Side-chain replacements in an antibody Fv against a DUF3788 protein

The target was a DUF3788 domain-containing protein from Bacillota: MFERMLDKSRKPDEAEIREYIGEDSYKRLCQFESILSEQYQLSKELRFPFGNHYGWGYKLSHKSIHLCYAFFEKGAFTITVQIGDRQVPKAEQIIAEMSPKARELWANRYPCGDIGGWIHYRVLEDEELAEVISFVNAKRAPK

The starting antibody Fv was: VH: QITLKESGPTLVKPTQTLTLTCTFSGFSISSPHFVGSWIRQPPGKALEWLALIFHNDDKENNPSLKSRLTVTKDTSKNQVVLTMTNMDPVDTATYYCARVGPLGELDYWGQGTLVTVSS VL: DIQMTQSPSSLSTSVGDRVTITCRASQGIDDMLAWYQQKPGKAPKLLIYEAHSLTSGVASRFSGSGSGTDFTFTISSLQPEDVATYFCQQSEDDPLTFGQGTKLEIK

Here is the predicted structure of the unmutated complex.
């Protein structure tokens, strides 16, 4: 369930991605990209980071600054974003108003540095887009 | 504060099996997305990656050693275990365990344990 | 396997000098590169990941740059405590591989 696209030798095209993550998730991903394009000078690259462990996804950047990855899954996608130590105060401010799901992801973040961490937010509902965008904004304020 | 500590024998005879244990403190290896690794460094030589183990028990072994390596974890003791069969003097090295970050960076290391293989 | 080649293999310079170490991958690894510091008798310490991202708690005199196959590690002003061996590591593809290291000494 939520299997990643783990064949590095088989680079997916847009139609294959749409089919794999499903129509509802594809619409959410497009909306996510559209909102980020309004907030940032967004660039998108299809990548296969860290060997066979995460699979195919989009690396999303503001100019040359990495914002997040969007990893493709069967029926869904996961937004992976790193919050560094200096960005933790901003993340703590926004978490107080977020869903139990977001609060749990933050509490169980994969540690980096002293207090920062990685957030892996699987997007399953339209309402979740605002929360995952808020994590991206905590990493880097929109311009 | 995350720390890792290797434990096990420091002297092994040729053909014996080496078992090393890495104990994590300040971080649960049951955590989602956990990745652990074993790395070795022969005296005066480059580091060599040995294996990865994931929170879901998926495993990857270095192909040059794959039939000799077994990596397991014991979540109740918060430990990762390396087993390496048919030890040879060329396997003399300092063995490290490490935690792996989401981009494959080795972000926390144990202090290492020197294992000497000799009759 | 992706081979990582560092240059130079050793370097001797003065406190306050700028130090530059390079790492070349045998094929493209995008920005999937980390830099480590290893002092004698100690475990390696992660300094930089994703080619240029500084690990928390690491001094700002350390930096990294590059993408693709050519990468550079820089110490802007060498300090006495920076005496160590430095090496790169790629995580683009399995097996994970390391550079052979650069031994840095002070004159």
């Amino acid at each position: 369930m939520f299997e990643r696209m783990l064949d590095k030798s088989r680079k997916p095209d847009e139609a294959e991605i749409r089919e794999y993550i499903g129509e509802d998730s594809y619409k959410r991903l497009c909306q996510f990209e559209s909102i980020l394009s309004e907030q940032y000078q967004l660039s998108k690259e299809l990548r296969f980071p860290f060997g066979n462990h995460y699979g195919w996804g989009y690396k999303l950047s503001h100019k040359s600054i990495h914002l997040c990855y969007a990893f493709f899954e069967k029926g869904a996608f996961t937004i992976t974003v790193q919050i560094g130590d200096r960005q933790v105060p901003k993340a703590e401010q926004i978490i107080a108003e977020m869903s139990p799901k977001a609060r749990e992801l933050w509490a169980n973040r994969y540690p980096c540095g002293d207090i920062g961490g990685w957030i892996h937010y699987r997007v399953l509902e339209d309402e979740e887009l605002a929360e995952v965008i808020s994590f991206v904004n905590a990493k880097r304020a929109p311009k | 504060q995350i720390t890792l500590k290797e434990s096990g024998p420091t002297l092994v005879k040729p053909t014996q099996t080496l078992t090393l244990t890495c104990t994590f403190s300040g971080f649960s290896i049951s955590s989602p997305h956990f990745v652990g690794s074993w790395i070795r460094q022969p005296p005066g030589k480059a580091l060599e990656w040995l294996a990865l183990i994931f929170h879901n028990d998926d495993k990857e072994n270095n192909p040059s050693l794959k039939s000799r390596l077994t990596v397991t974890k014991d979540t109740s003791k918060n430990q990762v275990v390396l087993t390496m069969t048919n030890m040879d003097p060329v396997d003399t090295a300092t063995y490290y365990c490490a935690r792996v970050g989401p981009l494959g960076e080795l972000d926390y290391w144990g202090q290492g344990t020197l294992v000497t293989v000799s009759s | 396997d992706i081979q990582m080649t560092q240059s130079p293999s050793s370097l001797s310079t003065s406190v306050g000098d700028r130090v530059t170490i390079t790492c070349r991958a045998s094929q493209g690894i995008d920005d999937m590169l980390a830099w480590y510091q290893q002092k004698p008798g100690k475990a390696p310490k992660l300094l930089i990941y994703e080619a240029h991202s500084l690990t928390s708690g690491v001094a700002s005199r350390f930096s990294g740059s590059g993408s693709g196959t050519d990468f550079t590690f820089t110490i802007s002003s060498l300090q006495p405590e920076d005496v160590a061996t430095y090496f790169c590591q790629q995580s683009e593809d399995d097996p994970l591989t390391f550079g052979q290291g650069t031994k840095l000494e002070i004159k």

The site combined an exposed target loop, P49 to Y54, with a largely aromatic strand surface made of Y110, P111, W118 and H120. The heavy chain covered that surface and shared the loop with the light chain, which also faced H66 and the basic residues K8, R47 and K59. Antibody residues carry the prefix H: or L: and are numbered sequentially along each chain, while target residues have no prefix.

Each variant was built on the best design so far, the baseline, and compared with it. All structures and binding effects here were computed, and would need experiments to confirm them.

1. H:V100W, in CDR-H3, was predicted to be very harmful. The valine had rested against F50 while its backbone hydrogen-bonded to Y110, linking the two halves of the site. With tryptophan, the complex could not be modelled reliably, probably because an indole was too large for that space.

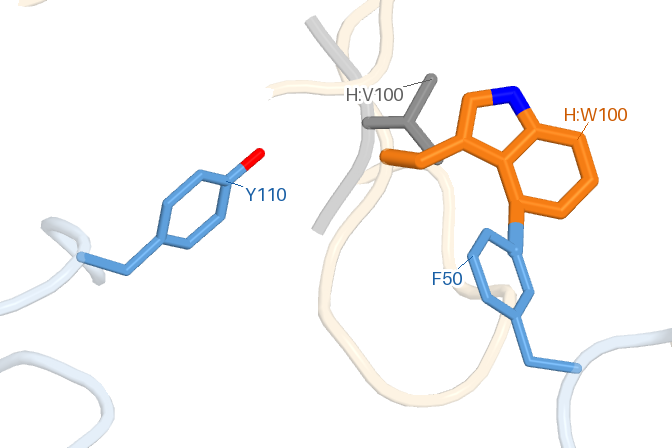
Close-up of H:V100W with target F50 and Y110, showing the old side chain in gray, the new one in orange and target residues in blue. Dashes in these pictures mark polar contacts in a single prediction; the description keeps to bonds found in a majority of the models.

2. H:F54Y, in CDR-H2, was predicted to be harmless but no improvement, so the baseline stood. The ring stayed against H53 and now also met N52, hydrogen-bonding to its backbone. Other CDR-H2 residues gained hydrogen bonds to this loop, but L:S91 and L:E92 lost their backbone bonds to F50 and G51. The gains and losses may have cancelled.

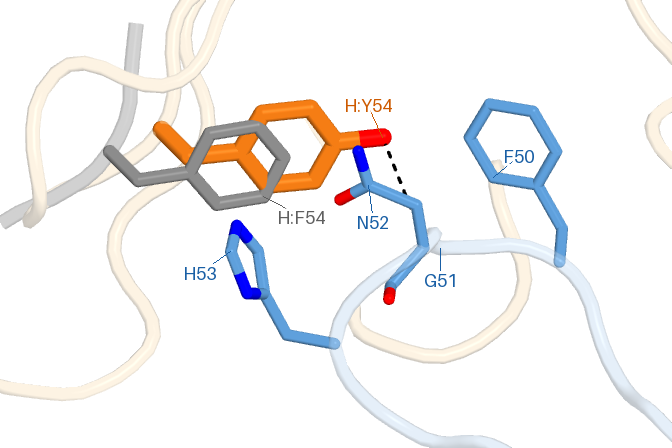
H:F54Y beside target F50, G51, N52 and H53.

3. For H:L103V + H:G104E, both in CDR-H3, the predicted effect was severely harmful. The leucine had lain against W118, and the glycine had just grazed F50. No dependable structure emerged for the pair. Shortening the leucine could have cost hydrophobic contact, and the glutamate could have crowded the target loop, but their effects could not be separated.

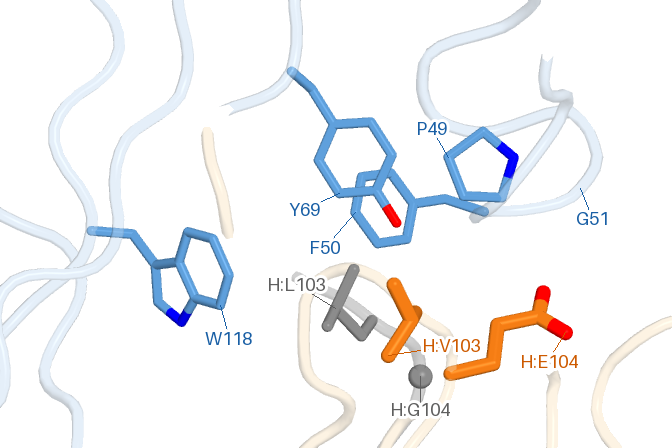
H:L103V + H:G104E with target P49, F50, G51, Y69 and W118.

4. H:G104N alone was also predicted to be very harmful, and the antibody's placement again became uncertain. The glycine's marginal contact with F50 seemed too small to account for so large a loss. More likely it mattered by taking up little room, or by allowing a backbone conformation that other residues adopt poorly.

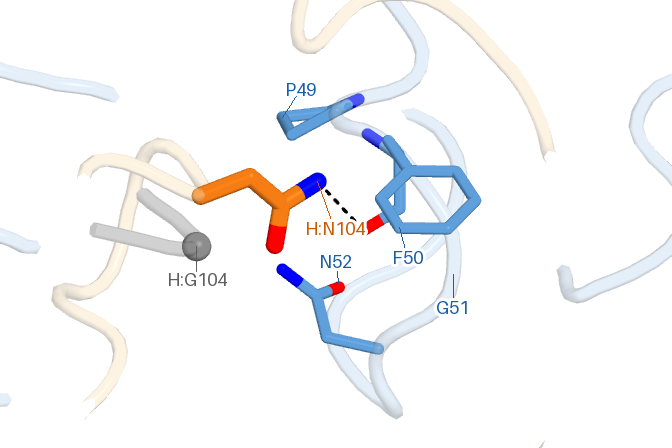
H:G104N next to target P49, F50, G51 and N52.

5. The CDR-L1 replacement L:D31Y was predicted to be harmful. The aspartate had formed salt bridges with both R47 and K59, which a neutral tyrosine could not reproduce. The new complex was too uncertain for its contacts to be read, but losing the charge opposite this basic patch was a plausible cause.

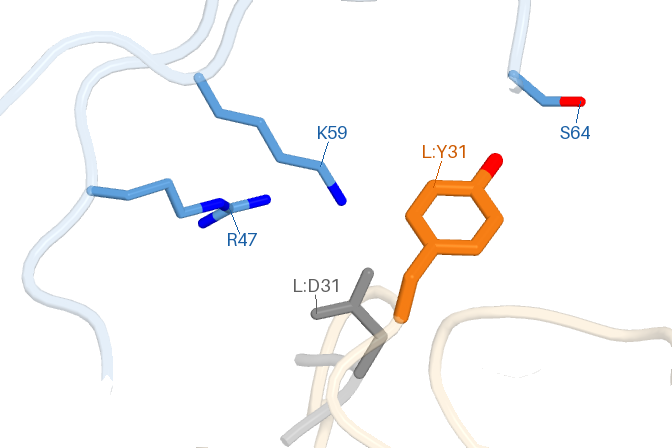
L:D31Y with target R47, K59 and S64.

6. One position along, L:M32W came out as harmful in the prediction. Tryptophan kept the methionine's contact with P49 and also reached Y69, while L:L96 gained contact with F50. However, CDR-L3 lost its hydrogen bonds to F50, G51 and H53. The larger ring may have won its extra packing by disturbing the fit of that neighboring loop.

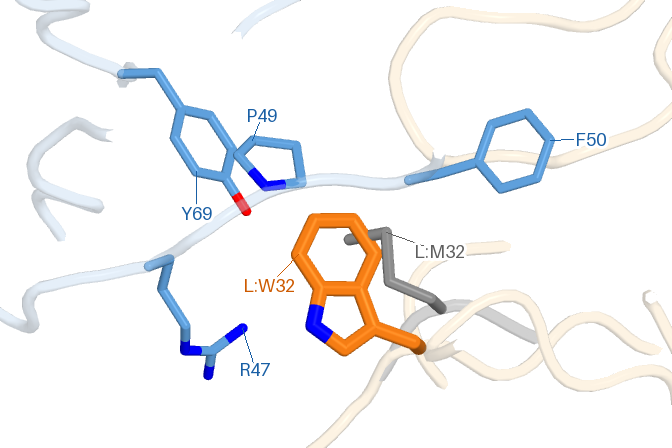
L:M32W among target R47, P49, F50 and Y69.

7. H:V35T, in CDR-H1, was predicted to be harmful. The valine had only brushed Y110, and the variant gave no trustworthy binding geometry, so the contacts did not explain the result. Threonine has nearly the same shape as valine, which suggested that its hydroxyl was unwelcome in the nonpolar packing supporting the antibody's loops.

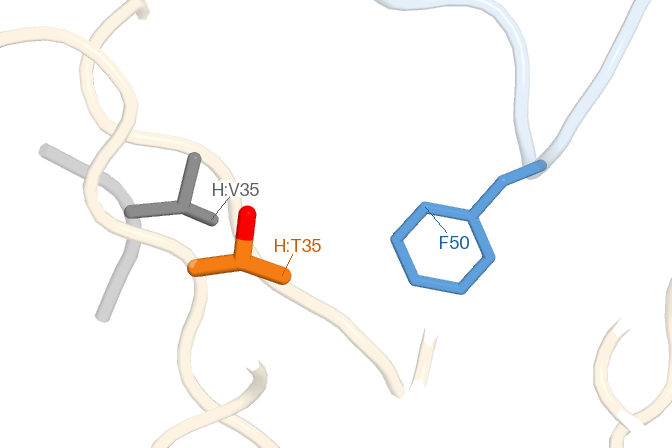
H:V35T shown with target F50.

8. The prediction for its neighbor H:F34R was strongly harmful. The phenylalanine, too, had made only glancing contact with Y110, and the arginine variant could not be placed on the target with confidence. The ring may have held CDR-H1 in shape, a job poorly suited to a flexible, charged side chain.

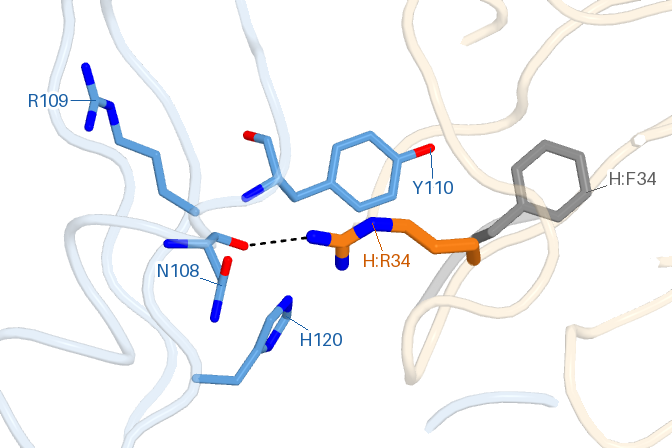
H:F34R with target N108, R109, Y110 and H120.

9. In CDR-L2, L:E50Y was predicted to be very harmful. The glutamate had sat against H66 and hydrogen-bonded to it, whereas tyrosine left no reliable complex to inspect. A bulky, neutral ring probably fitted badly where a carboxylate had faced H66 and the nearby K59. The starting design remained the baseline.

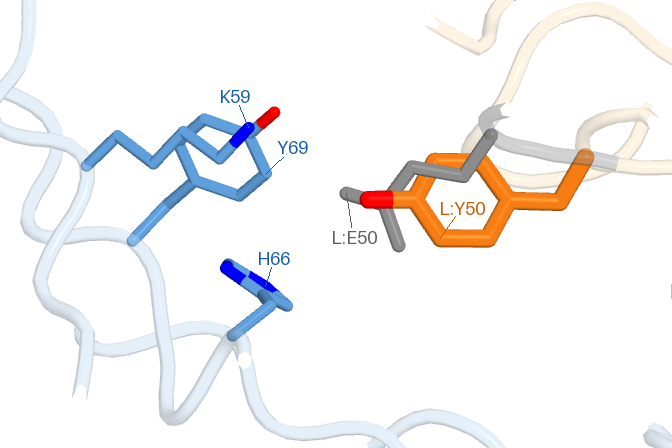
L:E50Y beside target K59, H66 and Y69.

10. H:S31N, in CDR-H1, was predicted to be helpful and was carried forward. The serine had made no consistent contact with the target. Asparagine hydrogen-bonded to the backbone of N108, and nearby H:H33 gained contact with Y110. The longer polar side chain apparently spanned a gap that serine could not, without displacing existing contacts.

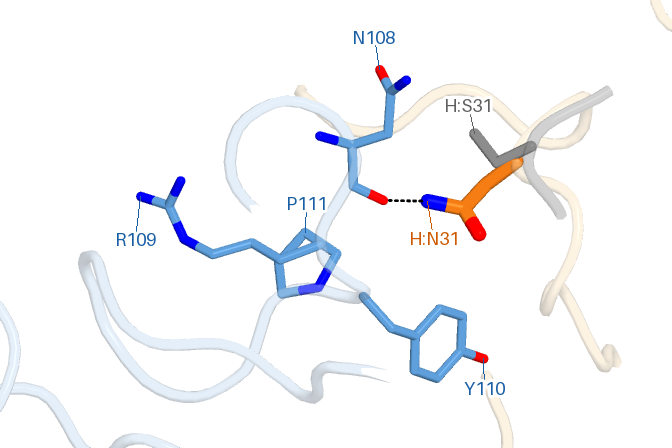
H:S31N with target N108, R109, Y110 and P111.

11. On this new baseline, L:E92Y in CDR-L3 was predicted to be harmless, with no real gain, and was not kept. The backbone hydrogen bonds to K8 and G51 survived, while the salt bridge to K8 gave way to packing against that lysine. L:E50 also gained a hydrogen bond to Y69. Together these seemed to make up for the lost charge pair.

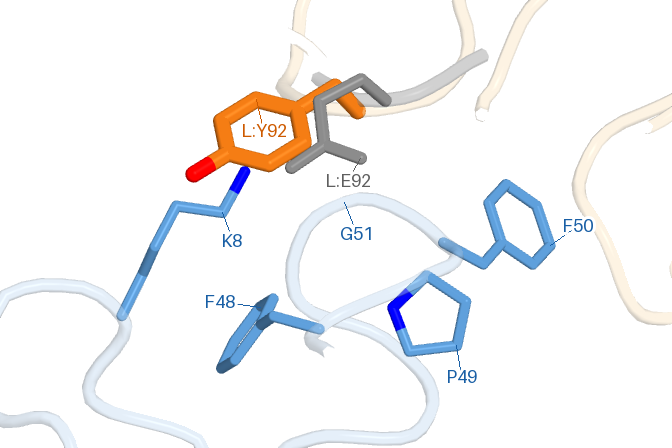
L:E92Y with target K8, F48, P49, F50 and G51.

12. H:V100M was predicted to be harmful. Methionine preserved both the contact with F50 and the backbone hydrogen bond to Y110, and L:S56 added contact with D85, so the contacts offered no clear explanation. Taken with the larger penalty for tryptophan, the result suggested that this position preferred the compact, branched shape of valine.

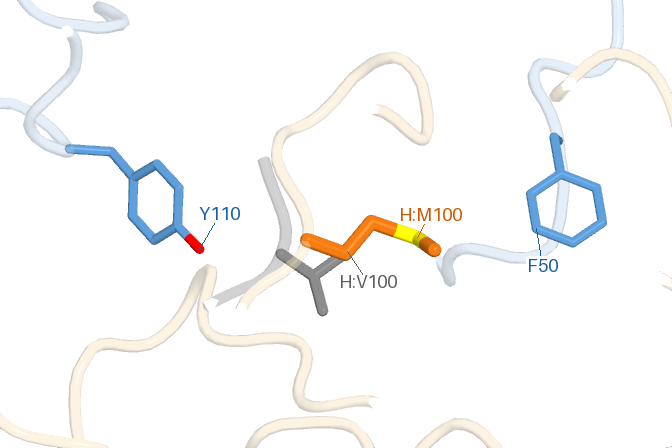
H:V100M shown with target F50 and Y110.

13. Combining H:L103V + L:D31I was predicted to be highly harmful. Valine still touched W118 but no longer reached Y69, as the leucine had in this baseline. Isoleucine lay against K59 without the aspartate's salt bridges to R47 and K59. Elsewhere, L:M32 lost contact with P49 and F50, and L:E92 lost its salt bridge to K8. Both replacements removed interactions, so neither could take the whole blame.

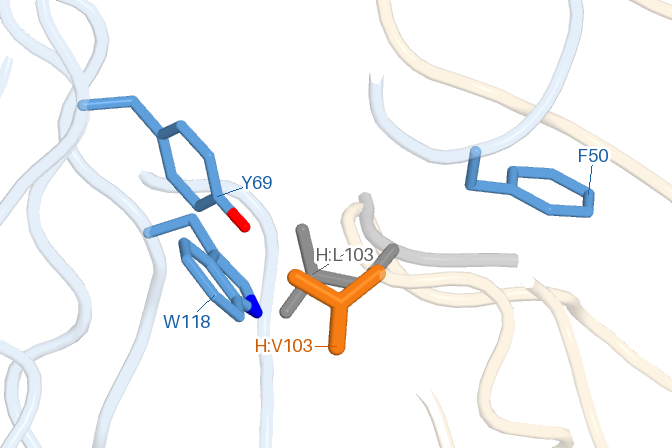
H:L103V with target F50, Y69 and W118.

14. L:D94F, in CDR-L3, was predicted to be helpful and joined H:S31N in the baseline. The aspartate's hydrogen bond to H53 was exchanged for packing of the new ring against F50 and G51, and L:E92 lost its backbone hydrogen bond to K8. A glycine leaves its backbone open to a flat ring, and covering this patch beside F50 probably outweighed the lost polar contacts.

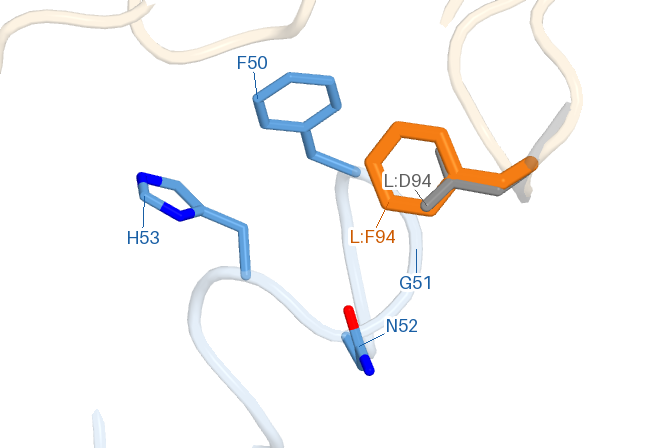
L:D94F beside target F50, G51, N52 and H53.

15. The pair H:Y108W + L:E92Y had a helpful predicted effect, and both replacements were kept. At the end of CDR-H3, tryptophan lay against G113, whose backbone the tyrosine had hydrogen-bonded. L:Y92 packed against K8 and restored the backbone bond to it, giving up the salt bridge and the bond to G51. L:Y49 gained contact with W118 and L:E50 a hydrogen bond to Y69, while some contacts with F50, Y54 and D85 were lost. Since L:E92Y alone had been neutral, the tryptophan may have mattered more, but it was never tried alone and the baseline had since changed.

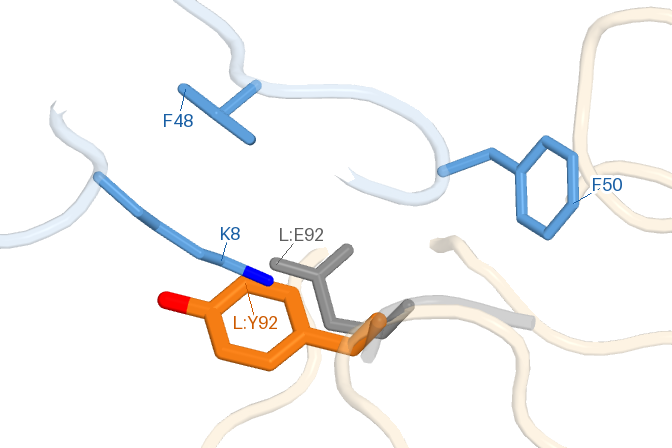
L:E92Y with target K8, F48 and F50.

16. L:S91H + L:Y92E, both in CDR-L3, was predicted to be harmful and was dropped. The serine had lightly touched F50 and G51, whereas histidine skimmed only F50. The returning glutamate kept the backbone bond to K8 and traded the ring's packing for a salt bridge. Glutamate and tyrosine had earlier performed alike, which cast suspicion on the bulkier histidine, although this variant did not isolate it.

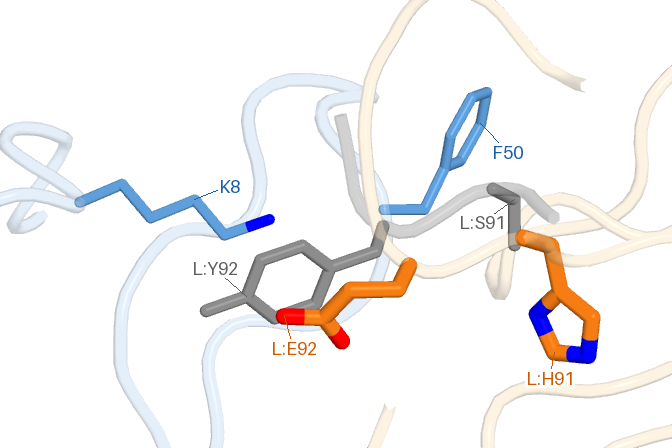
L:S91H + L:Y92E with target K8 and F50.

17. H:G104Q was predicted to be very harmful, leaving the baseline unchanged. Where glycine had scarcely met F50, glutamine hydrogen-bonded to its backbone and pressed against F50 and G51, while L:Y49 lost contact with W118. These contacts alone did not explain so large a penalty. As with asparagine, a side chain here probably strained or crowded CDR-H3, at a cost that new contacts could not repay.

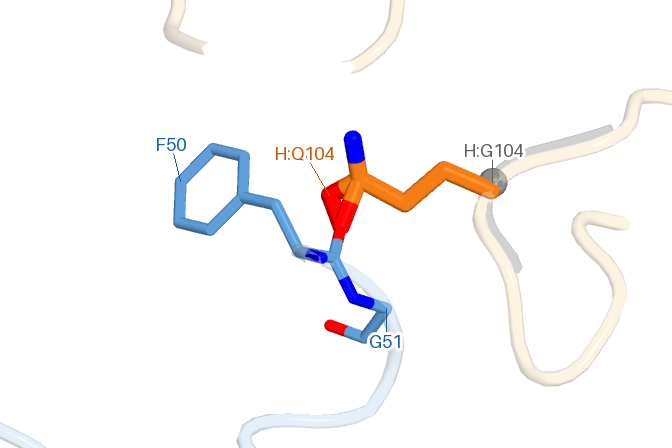
H:G104Q next to target F50 and G51.

The best design overall carried H:S31N + H:Y108W + L:E92Y + L:D94F. It was predicted to bind far better than the starting antibody, and its interface was modelled with confidence.

Its sequence was: VH: QITLKESGPTLVKPTQTLTLTCTFSGFSISNPHFVGSWIRQPPGKALEWLALIFHNDDKENNPSLKSRLTVTKDTSKNQVVLTMTNMDPVDTATYYCARVGPLGELDWWGQGTLVTVSS VL: DIQMTQSPSSLSTSVGDRVTITCRASQGIDDMLAWYQQKPGKAPKLLIYEAHSLTSGVASRFSGSGSGTDFTFTISSLQPEDVATYFCQQSYDFPLTFGQGTKLEIK

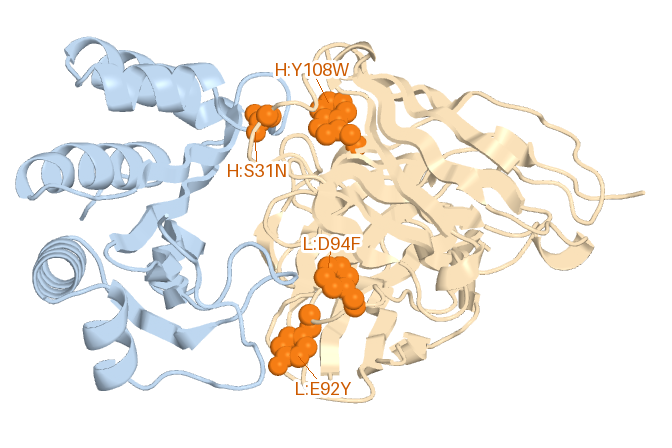
The whole final complex, with the target in pale blue, the antibody in pale orange and the side chains that differ from the start as orange spheres.

Against this target, the predictions favored a closely fitted CDR-H3 between the F50 loop and the aromatic strand surface. That meant a compact H:V100 against F50, H:P102 and H:L103 against W118, and glycine at H:104. H:F27 and H:R99 held Y110 and P111, although they, like H:P102, were never varied. On the light chain, the predictions favored acidic side chains at L:31, facing R47 and K59, and at L:50, facing K59 and H66. The salt bridge to K8 appeared dispensable, since L:92 accepted tyrosine.

The predicted gains lay around this center: an amide at H:31 reaching the N108 backbone, an aromatic ring at L:94 over F50 and G51, and tryptophan at H:108 against G113 in combination with L:Y92. The predictions argued against larger side chains at H:100, H:104 and L:32, against tyrosine in place of L:D31 or L:E50, and against more polar residues in place of H:F34 and H:V35. Both pairs that shortened H:L103 also fared badly. Several of these sensitive residues hardly touched the target, so sparse contact was a poor guide to which positions could safely be changed.